Engineer: Before any swaps, which part of the target does this binder cover? The target is a bacterial thymidylate synthase/dCMP hydroxymethylase domain-containing protein, and the binder is an 88-residue helical minibinder.

Target sequence: MFTVTAHTLGECWQKCIETVLAEGVRHYDEDVAIYEVLGLCVEIERPSSEDLFIESVGDHQVINKMLEKFSKGVVMNDRPFTYGQLIYDMNGVDQFEWMLKRLRDKPETKSATISLVTPGLDDLNLPCLSTLDAKIRNGELHLQFFFRSQNIFGRQYANFLALATLFESLADRAGASVGSMSGYIASAHIYEYDIADARKLIGTQAIQVTDQYYFKGPASVRT
Starting binder sequence: SKGEMILAAAVELLAYIQEAVDDVFERARKNGGISDKDRALLKELLKQAKESKAAVESASNRDTDTAQRIIILLEGAIRILERVIKQK

Computed backbone of the complex, before any changes:
């Protein structure tokens, strides 16, 4: 099990890629090889739906599709349900509004948790994101998540933007400021066909720019 | 070299832009919108991002992997700034 801490969504994504590339065990998902870490815990201190690194280097078609998947009232023909349906209309229950009401009624509640999995599912439609939890402490909202599985290189950045968007809305409506976003990824993996691109993204040039980019001294001359 | 100084300045600007956008969003949530002062700050940063991108594109080292990655980041920063400036 590994832990990544980061300031931003984009930094977290790079560190997760780096962790899977360094520590991943080669495994087969049917006929396709993956590199996999079992158990990856992440913490993002300053999550934002406007993330510079993800905006710049993420696939915007993937991002837009993921944002649509998390949206209220959207139906997609290529799947039986969306995260938006599971969050906003799971069998007629708006789980987002339910969570918001609990946070408003008792801000320090430990019980503002929702599940996206229906017990007893035995088909291929089991969602990767299974659980969302919110805590308000000292006026800050903290969002926590559980992914049973995540394609780190291909999907994590889009998942993060969609979660940050939801998180910002929940914080605003609950009257809290945005705090941290954290969670657990049970199968954190990179497909073998993505390994070259993943190494390229976090290679020496990307790391150098990213390290300088995340330096906390604004306008300071580093040399 | 002059090219290396241009790239270093762009990296420092990118770091500042991300921090500034995050701070503006937090203030906007508290105040019910983006203030005139914060909007002016973002407009100035947008101008600087465009100028920095032009400088990198004209630099002697523009064809390096580092310069090209910085151009991509500056393009992303410009898109974020333009989007945020338009918000209420």
């Amino acid at each position: 099990m590994f832990t990544v801490t980061a300031h931003t969504l984009g930094e977290c994504w790079q560190k997760c890629i780096e962790t899977v590339l360094a520590e991943g065990v080669r495994h087969y998902d049917e006929d396709v090889a993956i590199y996999e870490v079992l158990g990856l815990c992440v913490e993002i201190e300053r999550p934002s739906s406007e993330d510079l690194f993800i905006e710049s280097v993420g696939d915007h078609q993937v991002i837009n599709k993921m944002l649509e998947k998390f949206s209220k009232g959207v139906v997609m023909n290529d799947r039986p349900f969306t995260y938006g349906q599971l969050i906003y209309d799971m069998n007629g229950v708006d789980q987002f509004e339910w969570m918001l009401k609990r946070l408003r009624d008792k801000p320090e509640t430990k019980s503002a948790t929702i599940s996206l999995v229906t017990p007893g599912l035995d088909d291929l439609n089991l969602p990767c994101l299974s659980t969302l939890d919110a805590k308000i402490r000292n006026g800050e909202l903290h969002l926590q998540f559980f992914f049973r599985s995540q394609n780190i290189f291909g999907r994590q950045y889009a998942n993060f933007l969609a979660l940050a968007t939801l998180f910002e809305s929940l914080a605003d409506r609950a009257g809290a400021s945005v705090g941290s976003m954290s969670g657990y990824i049970a199968s954190a993996h990179i497909y073998e066909y993505d390994i070259a691109d993943a190494r390229k993204l976090i290679g020496t040039q990307a790391i150098q720019v990213t390290d300088q980019y995340y330096f906390k001294g604004p306008a300071s001359v580093r040399t | 070299s002059k090219g290396e100084m241009i790239l270093a300045a762009a990296v420092e600007l990118l770091a500042y832009i991300q921090e500034a956008v995050d701070d503006v969003f937090e203030r906007a949530r508290k105040n019910g919108g983006i203030s005139d002062k914060d909007r002016a700050l973002l407009k100035e940063l947008l101008k600087q991002a465009k100028e920095s991108k032009a400088a990198v594109e004209s630099a002697s080292n523009r064809d390096t992997d580092t310069a090209q990655r910085i151009i991509i980041l500056l393009e992303g920063a410009i898109r974020i700034l333009e989007r945020v400036i338009k918000q209420k």

Analyst: It covers a surface built from helices and loops, using its own helices 1 and 3. One part of that surface is acidic with a greasy edge: target E50, L52, F53 and E55. Binder R79 and R83 form salt bridges there, and I80 packs among them. Another part is greasier, with target V209 and Y213 meeting binder V11, A15 and I70. At the margins, binder R29 lies on target V178 and binder Y16 on target P218. All of this is in silico: the structures and the outcomes alike come from a model's reading of the interface, not from measurement.

Engineer: Trial 1 puts E12K and R83Y on the starting design, our first template. Is the variant a poorer binder than the template?

Analyst: E12, on helix 1, has no steady target contact. R83, on helix 3, forms salt bridges with target E50 and E55. The prediction is yes, a far poorer binder. The model settles on no trustworthy pose, so the new contacts are unknown. A likely reason is that tyrosine has no positive charge to offer the two acids, though E12K is not ruled out.

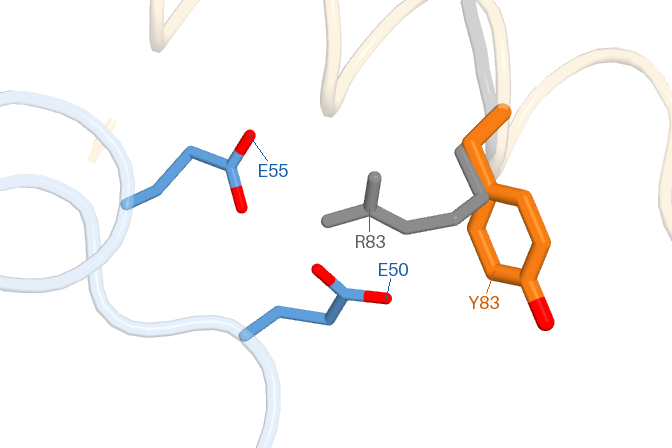
Close-up of R83Y laid onto the earlier design's pose, with the old side chain gray, the new one orange and target residues E50 and E55 blue. The close-ups each come from a single predicted structure, whose polar contacts are dashed; a bond that most other predictions lack is treated as absent in the text.

Engineer: Trial 2 pairs L14F with R79I, on the same template. Would binding suffer?

Analyst: L14 packs on target L52 from helix 1. On helix 3, the R79 side chain hydrogen-bonds to the backbone of target E55 and forms a salt bridge with that residue. Yes, binding is predicted to suffer badly, and again the complex isn't placed reliably. Isoleucine can't replace arginine's charge, and phenylalanine is bulkier than leucine; the trial can't say which matters more.

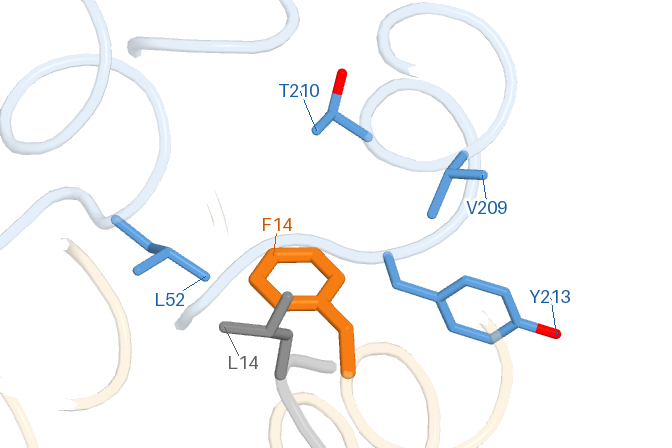
Close-up of L14F near target residues L52, V209, T210 and Y213.

Engineer: Trial 3 is a single swap, R29G. What happens to complex formation?

Analyst: R29 sits on helix 1 and packs on target V178. Complex formation is predicted to be disfavoured, by a plain margin rather than a huge one. No dependable pose emerges. Glycine has no side chain, so the contact with V178 has probably gone.

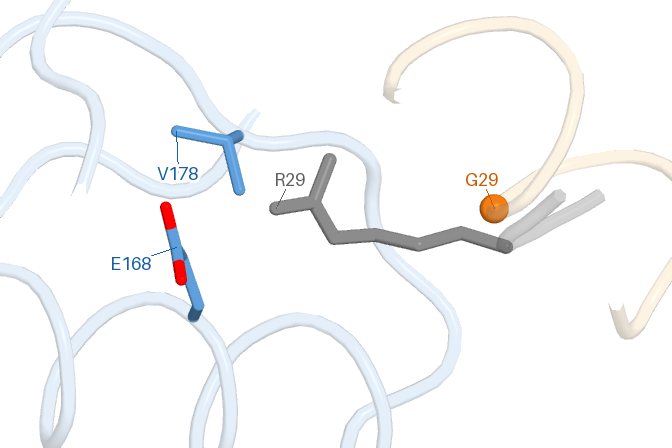
Close-up of R29G near target residues E168 and V178.

Engineer: Trial 4 returns to two earlier positions with E12D and R83I. Does binding go up or down?

Analyst: In the template, E12 still touches nothing steadily, while R83 holds target E50 and E55 through salt bridges. Predicted binding goes down, and a long way. The model can't place this variant with confidence either. Isoleucine, like tyrosine before it, can't pair with the acids, which probably counts for more than the mild E12D change.

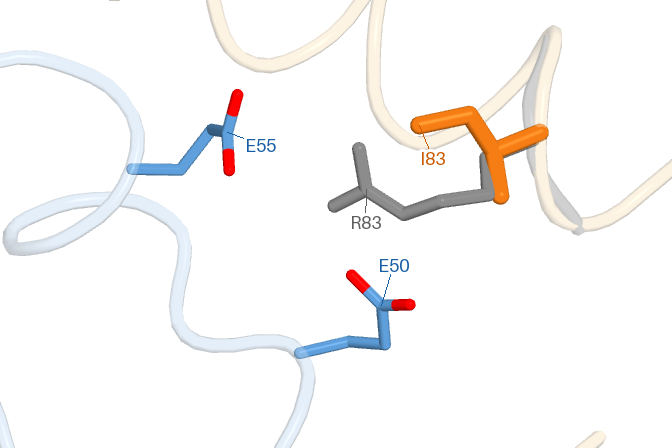
Close-up of R83I laid onto the earlier design's pose, near target residues E50 and E55.

Engineer: Trial 5 combines L14E and R29L. Would that be an affinity-maturing change?

Analyst: Both residues are on helix 1, L14 against target L52 and R29 against target V178. No, the pair is predicted to erode affinity heavily, with no clear pose to inspect. A charged glutamate is a poor partner for greasy L52, which may be part of the cause, but the two swaps aren't separated.

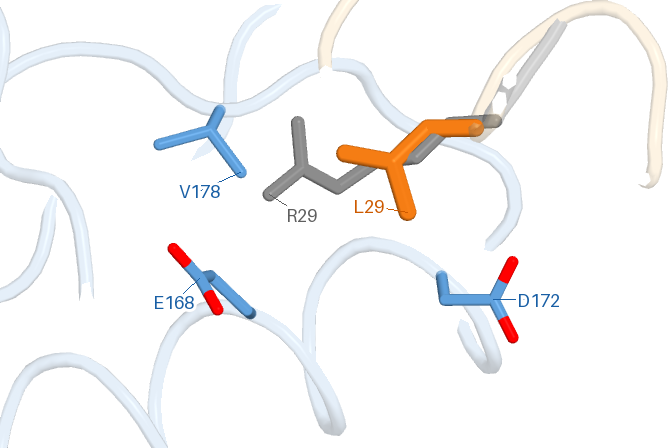
Close-up of R29L laid onto the earlier design's pose, near target residues E168, D172 and V178.

Engineer: Trial 6 is I80T alone. Is it bad news for binding?

Analyst: I80, on helix 3, packs on target E50, L52 and E55, between the two arginines. Yes, binding is predicted to suffer severely, and the modelled complex is too uncertain to read. Threonine is smaller and more polar, so it probably fills this spot less well. With only one swap, the loss belongs to position 80.

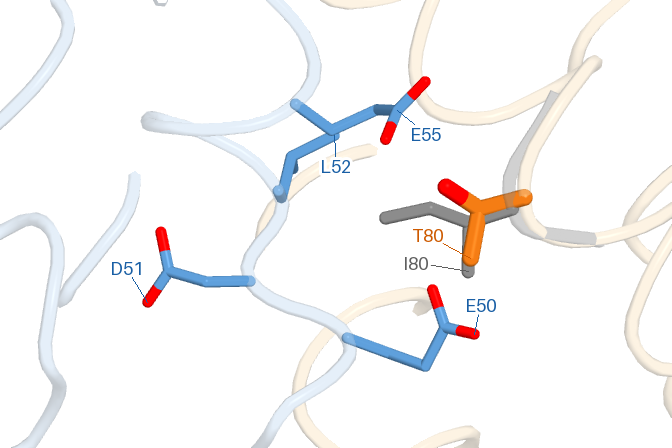
Close-up of I80T laid onto the earlier design's pose, near target residues E50, D51, L52 and E55.

Engineer: Trial 7 joins Y16H to R29M. Is this a poorer binder than the template?

Analyst: Y16 packs on target P218 and R29 on target V178, both from helix 1. Yes, a far poorer binder by prediction, with no pose worth trusting. Methionine keeps length at position 29 but drops the charge, which may hurt beside the acidic residues near V178. Y16H could contribute too.

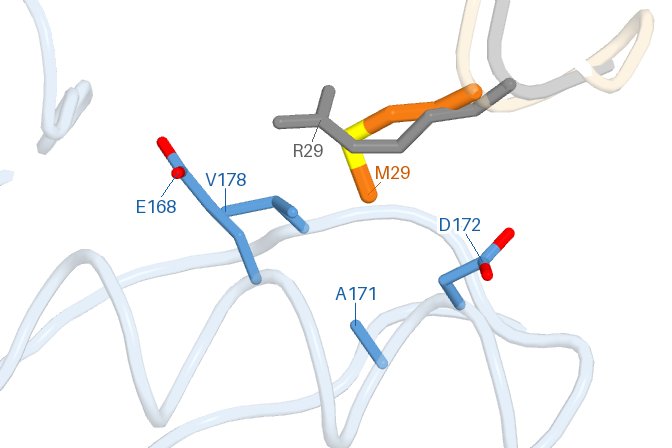
Close-up of R29M near target residues E168, A171, D172 and V178.

Engineer: Trial 8 brings E26D and R69N together. Would binding suffer?

Analyst: E26, on helix 1, only grazes target S177 and V178. R69, on helix 3, packs on target A206. No, binding is predicted to improve, by a plain margin. D26 now forms a salt bridge with target R46, and N69 packs on target T204. The new charge pair is a plausible source of the gain, but neither swap is tested alone. Both go into the template.

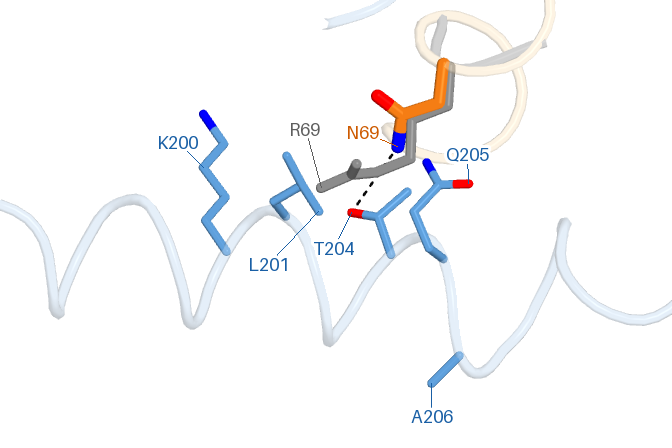
Close-up of R69N near target residues K200, L201, T204, Q205 and A206.

Engineer: On that new template, trial 9 makes R79D and Q87M. How does complex formation fare?

Analyst: R79 still has its salt bridge and backbone hydrogen bond to target E55, and Q87, in a loop, just brushes target E50. Complex formation is predicted to be disfavoured. The binder settles in a different pose, where D79 hydrogen-bonds to target Q61 and M87 has no steady contact. Aspartate carries the wrong charge to pair with E55, a likely reason for the loss.

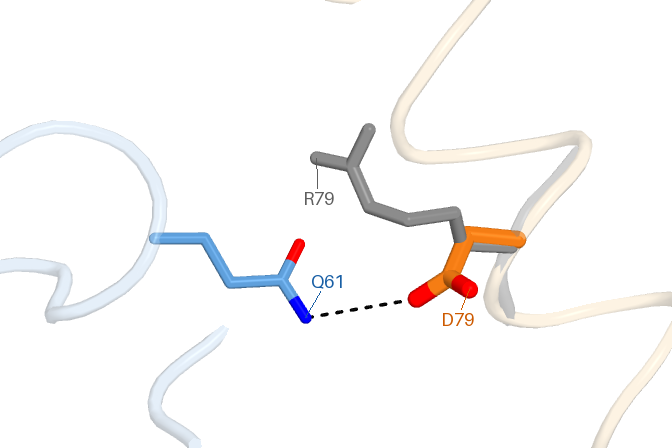
Close-up of R79D near target residue Q61, with the old binder laid onto the new pose.

Engineer: Trial 10 is F25L by itself. Does binding go down?

Analyst: F25 sits on helix 1 and packs on target E50. No, predicted binding goes up, by a large step. L25 packs on the same E50, and binder A15 now packs on target Y213. Leucine is smaller and not aromatic, so it may simply fit more easily, but these contacts don't explain so large a gain. F25L joins the template.

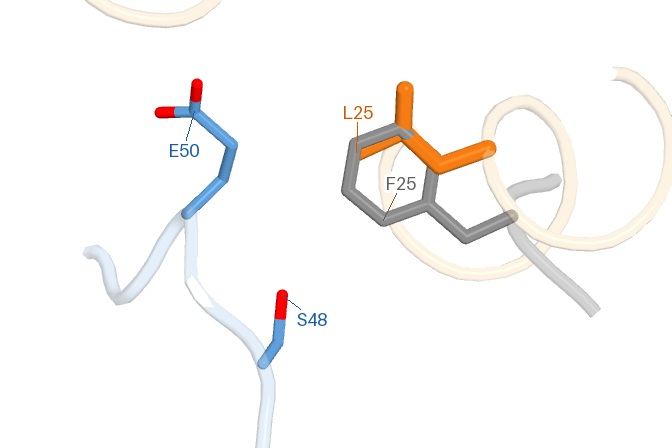
Close-up of F25L near target residues S48 and E50.

Engineer: Trial 11 tries E19M with L25M. Does the pair mature affinity?

Analyst: E19, on helix 1, lightly touches target P218, and L25 packs on target E50. Affinity is predicted to stay flat. M19 lightly touches target Y214 instead, M25 stays on E50, and binder T66 gains a hydrogen bond to target Q205. Methionine is about as greasy as leucine, which fits a level result at 25. The template stays as it is.

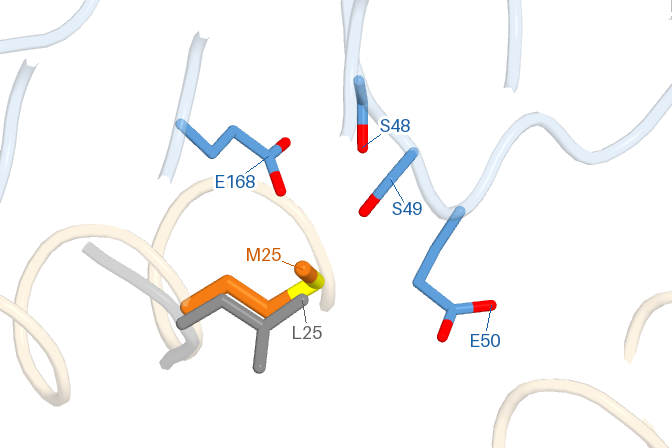
Close-up of L25M near target residues S48, S49, E50 and E168.

Engineer: Trial 12 is R83E, with nothing else changed. Bad news or good?

Analyst: R83 is still forming salt bridges with target E50 and E55. It's bad news: binding is predicted to collapse, and no reliable pose comes out. Glutamate would put a negative charge where the target already has two, so repulsion is the likely reason. This time position 83 is isolated.

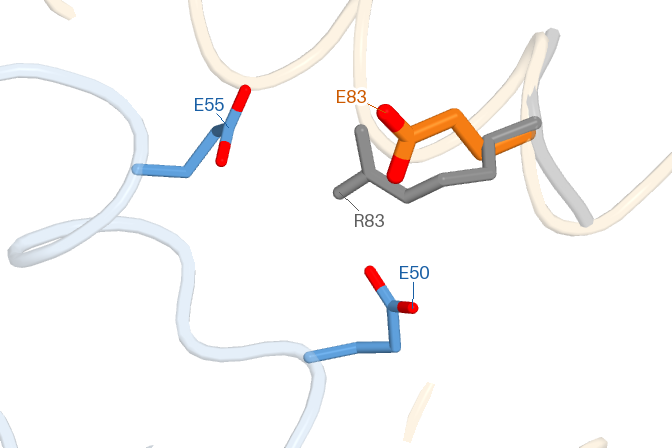
Close-up of R83E near target residues E50 and E55.

Engineer: Trial 13 is another single swap, D22T. Is it a poorer binder than the template?

Analyst: D22, on helix 1, packs on target R46 and hydrogen-bonds to target S48. No, it is predicted to be a far better binder. T22 keeps the packing on R46 but loses the S48 bond, while binder E19 now hydrogen-bonds to target H7 and packs on it. That new E19 contact may help, though the listed contacts only partly account for the size of the gain. D22T is carried forward.

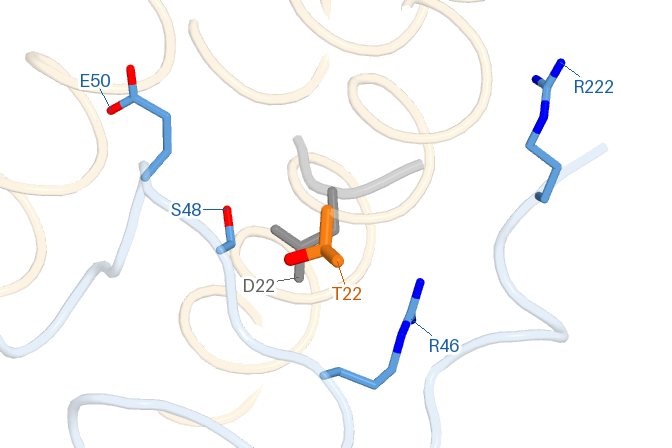
Close-up of D22T near target residues R46, S48, E50 and R222.

Engineer: Trial 14 sets E19D and R83V on the updated template. Would binding suffer?

Analyst: E19 now holds target H7 and also forms a salt bridge with target R46. R83 keeps its salt bridges to target E50 and E55. Yes, binding is predicted to suffer greatly, with the pose left unresolved. Valine, like every earlier replacement at 83, lacks the positive charge. Whether the shorter acid at 19 adds to the damage can't be told.

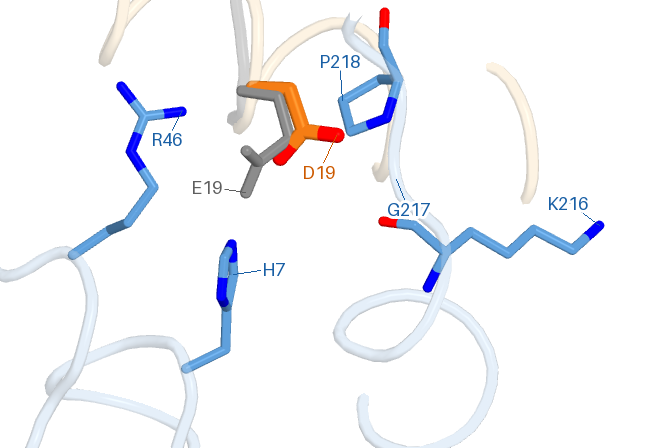
Close-up of E19D laid onto the earlier design's pose, near target residues H7, R46, K216, G217 and P218.

Engineer: Trial 15 makes E12D and D26L. What is predicted for complex formation?

Analyst: E12 has no steady contact, and D26 forms a salt bridge with target R46. Complex formation is predicted to be disfavoured, by a plain margin. D12 packs on target Y213 and L26 on target V178. Leucine gains a greasy contact but can't pair with R46, which is the likelier cost.

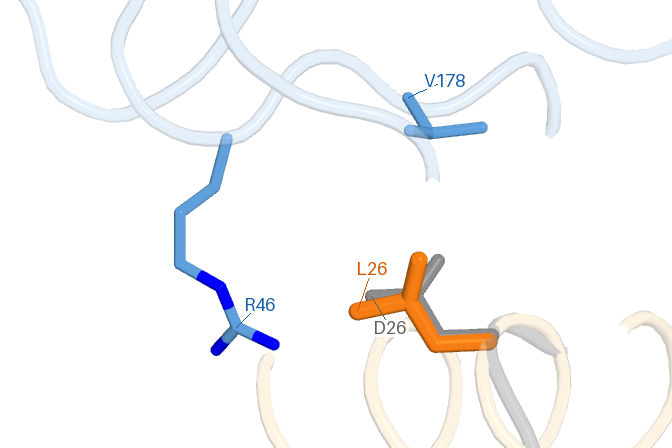
Close-up of D26L near target residues R46 and V178.

Engineer: Trial 16 takes Y16F and D23L together. Does binding go up or down?

Analyst: In this template Y16 has no steady contact, and D23, on helix 1, forms a salt bridge with target R46. Predicted binding goes down, plainly. F16 packs on target G217 and P218, and L23 on target V221 and R222, yet E19 loses H7 and T22 loses R46. Giving up D23's charge opposite R46 probably matters, though the swaps aren't separated.

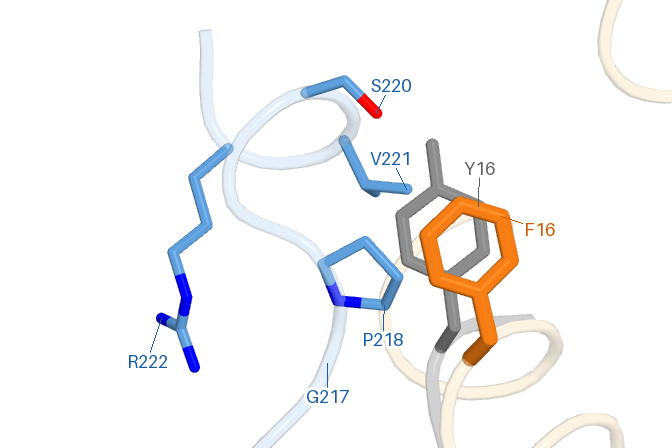
Close-up of Y16F near target residues G217, P218, S220, V221 and R222.

Engineer: Trial 17 is Y16E with L25K. Would this count as affinity-maturing?

Analyst: Y16 again touches nothing steadily, and L25 packs on target E50. No, affinity is predicted to stay flat. E16 has no steady contact either. K25 packs on E50, hydrogen-bonds to target S49 and forms a salt bridge with target E168, while binder L73 and A77 now pack on target L52. The contacts don't explain why these additions bring no predicted gain. The template is unchanged.

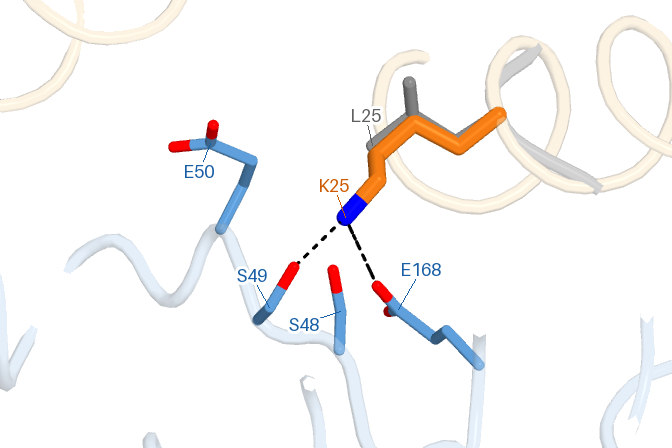
Close-up of L25K near target residues S48, S49, E50 and E168.

Engineer: Which design stands as the overall best?

Analyst: The one from trial 13, carrying D22T, F25L, E26D and R69N. It is predicted to bind far better than the starting design.

Final binder sequence: SKGEMILAAAVELLAYIQEAVTDVLDRARKNGGISDKDRALLKELLKQAKESKAAVESASNRDTDTAQNIIILLEGAIRILERVIKQK

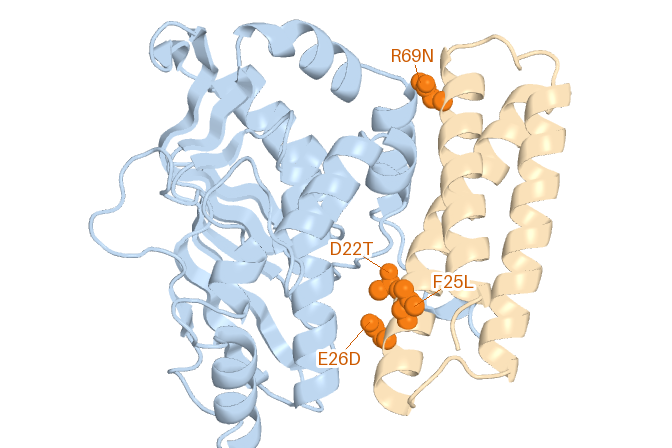
The whole final complex, target pale blue and binder pale orange, with the side chains that differ from the start as orange spheres.

Engineer: So what does this target want from a binder?

Analyst: Above all, the predictions favor positive charge facing target E50 and E55. R83 is the clearest case: tyrosine, isoleucine, glutamate and valine all fall far short, and glutamate does so alone. R79 looks similar, but both of its replacements came with a partner swap. Between them, position 80 favors a greasy side chain over threonine.

On helix 1, R29 appears worth keeping. Glycine alone is worse, and leucine and methionine fail in company; in the final model, R29 forms a salt bridge with target E168. L14 seems to suit target L52, though its two failed replacements were also paired.

Target R46 favors acids around it: E19, D23 and D26 all form salt bridges with it in the final model. Leucine at 23 or 26 goes with a predicted loss, each time alongside another swap. More acid isn't always better, since threonine beats aspartate at 22.

Position 25 favors leucine over phenylalanine, and methionine or lysine there looks tolerable. Positions 12 and 16 remain unsettled, as does R69N's own share. The things to avoid, on these predictions, are losing the arginines, putting an acid opposite E50 and E55, and trading the charges around R46 for greasy contacts.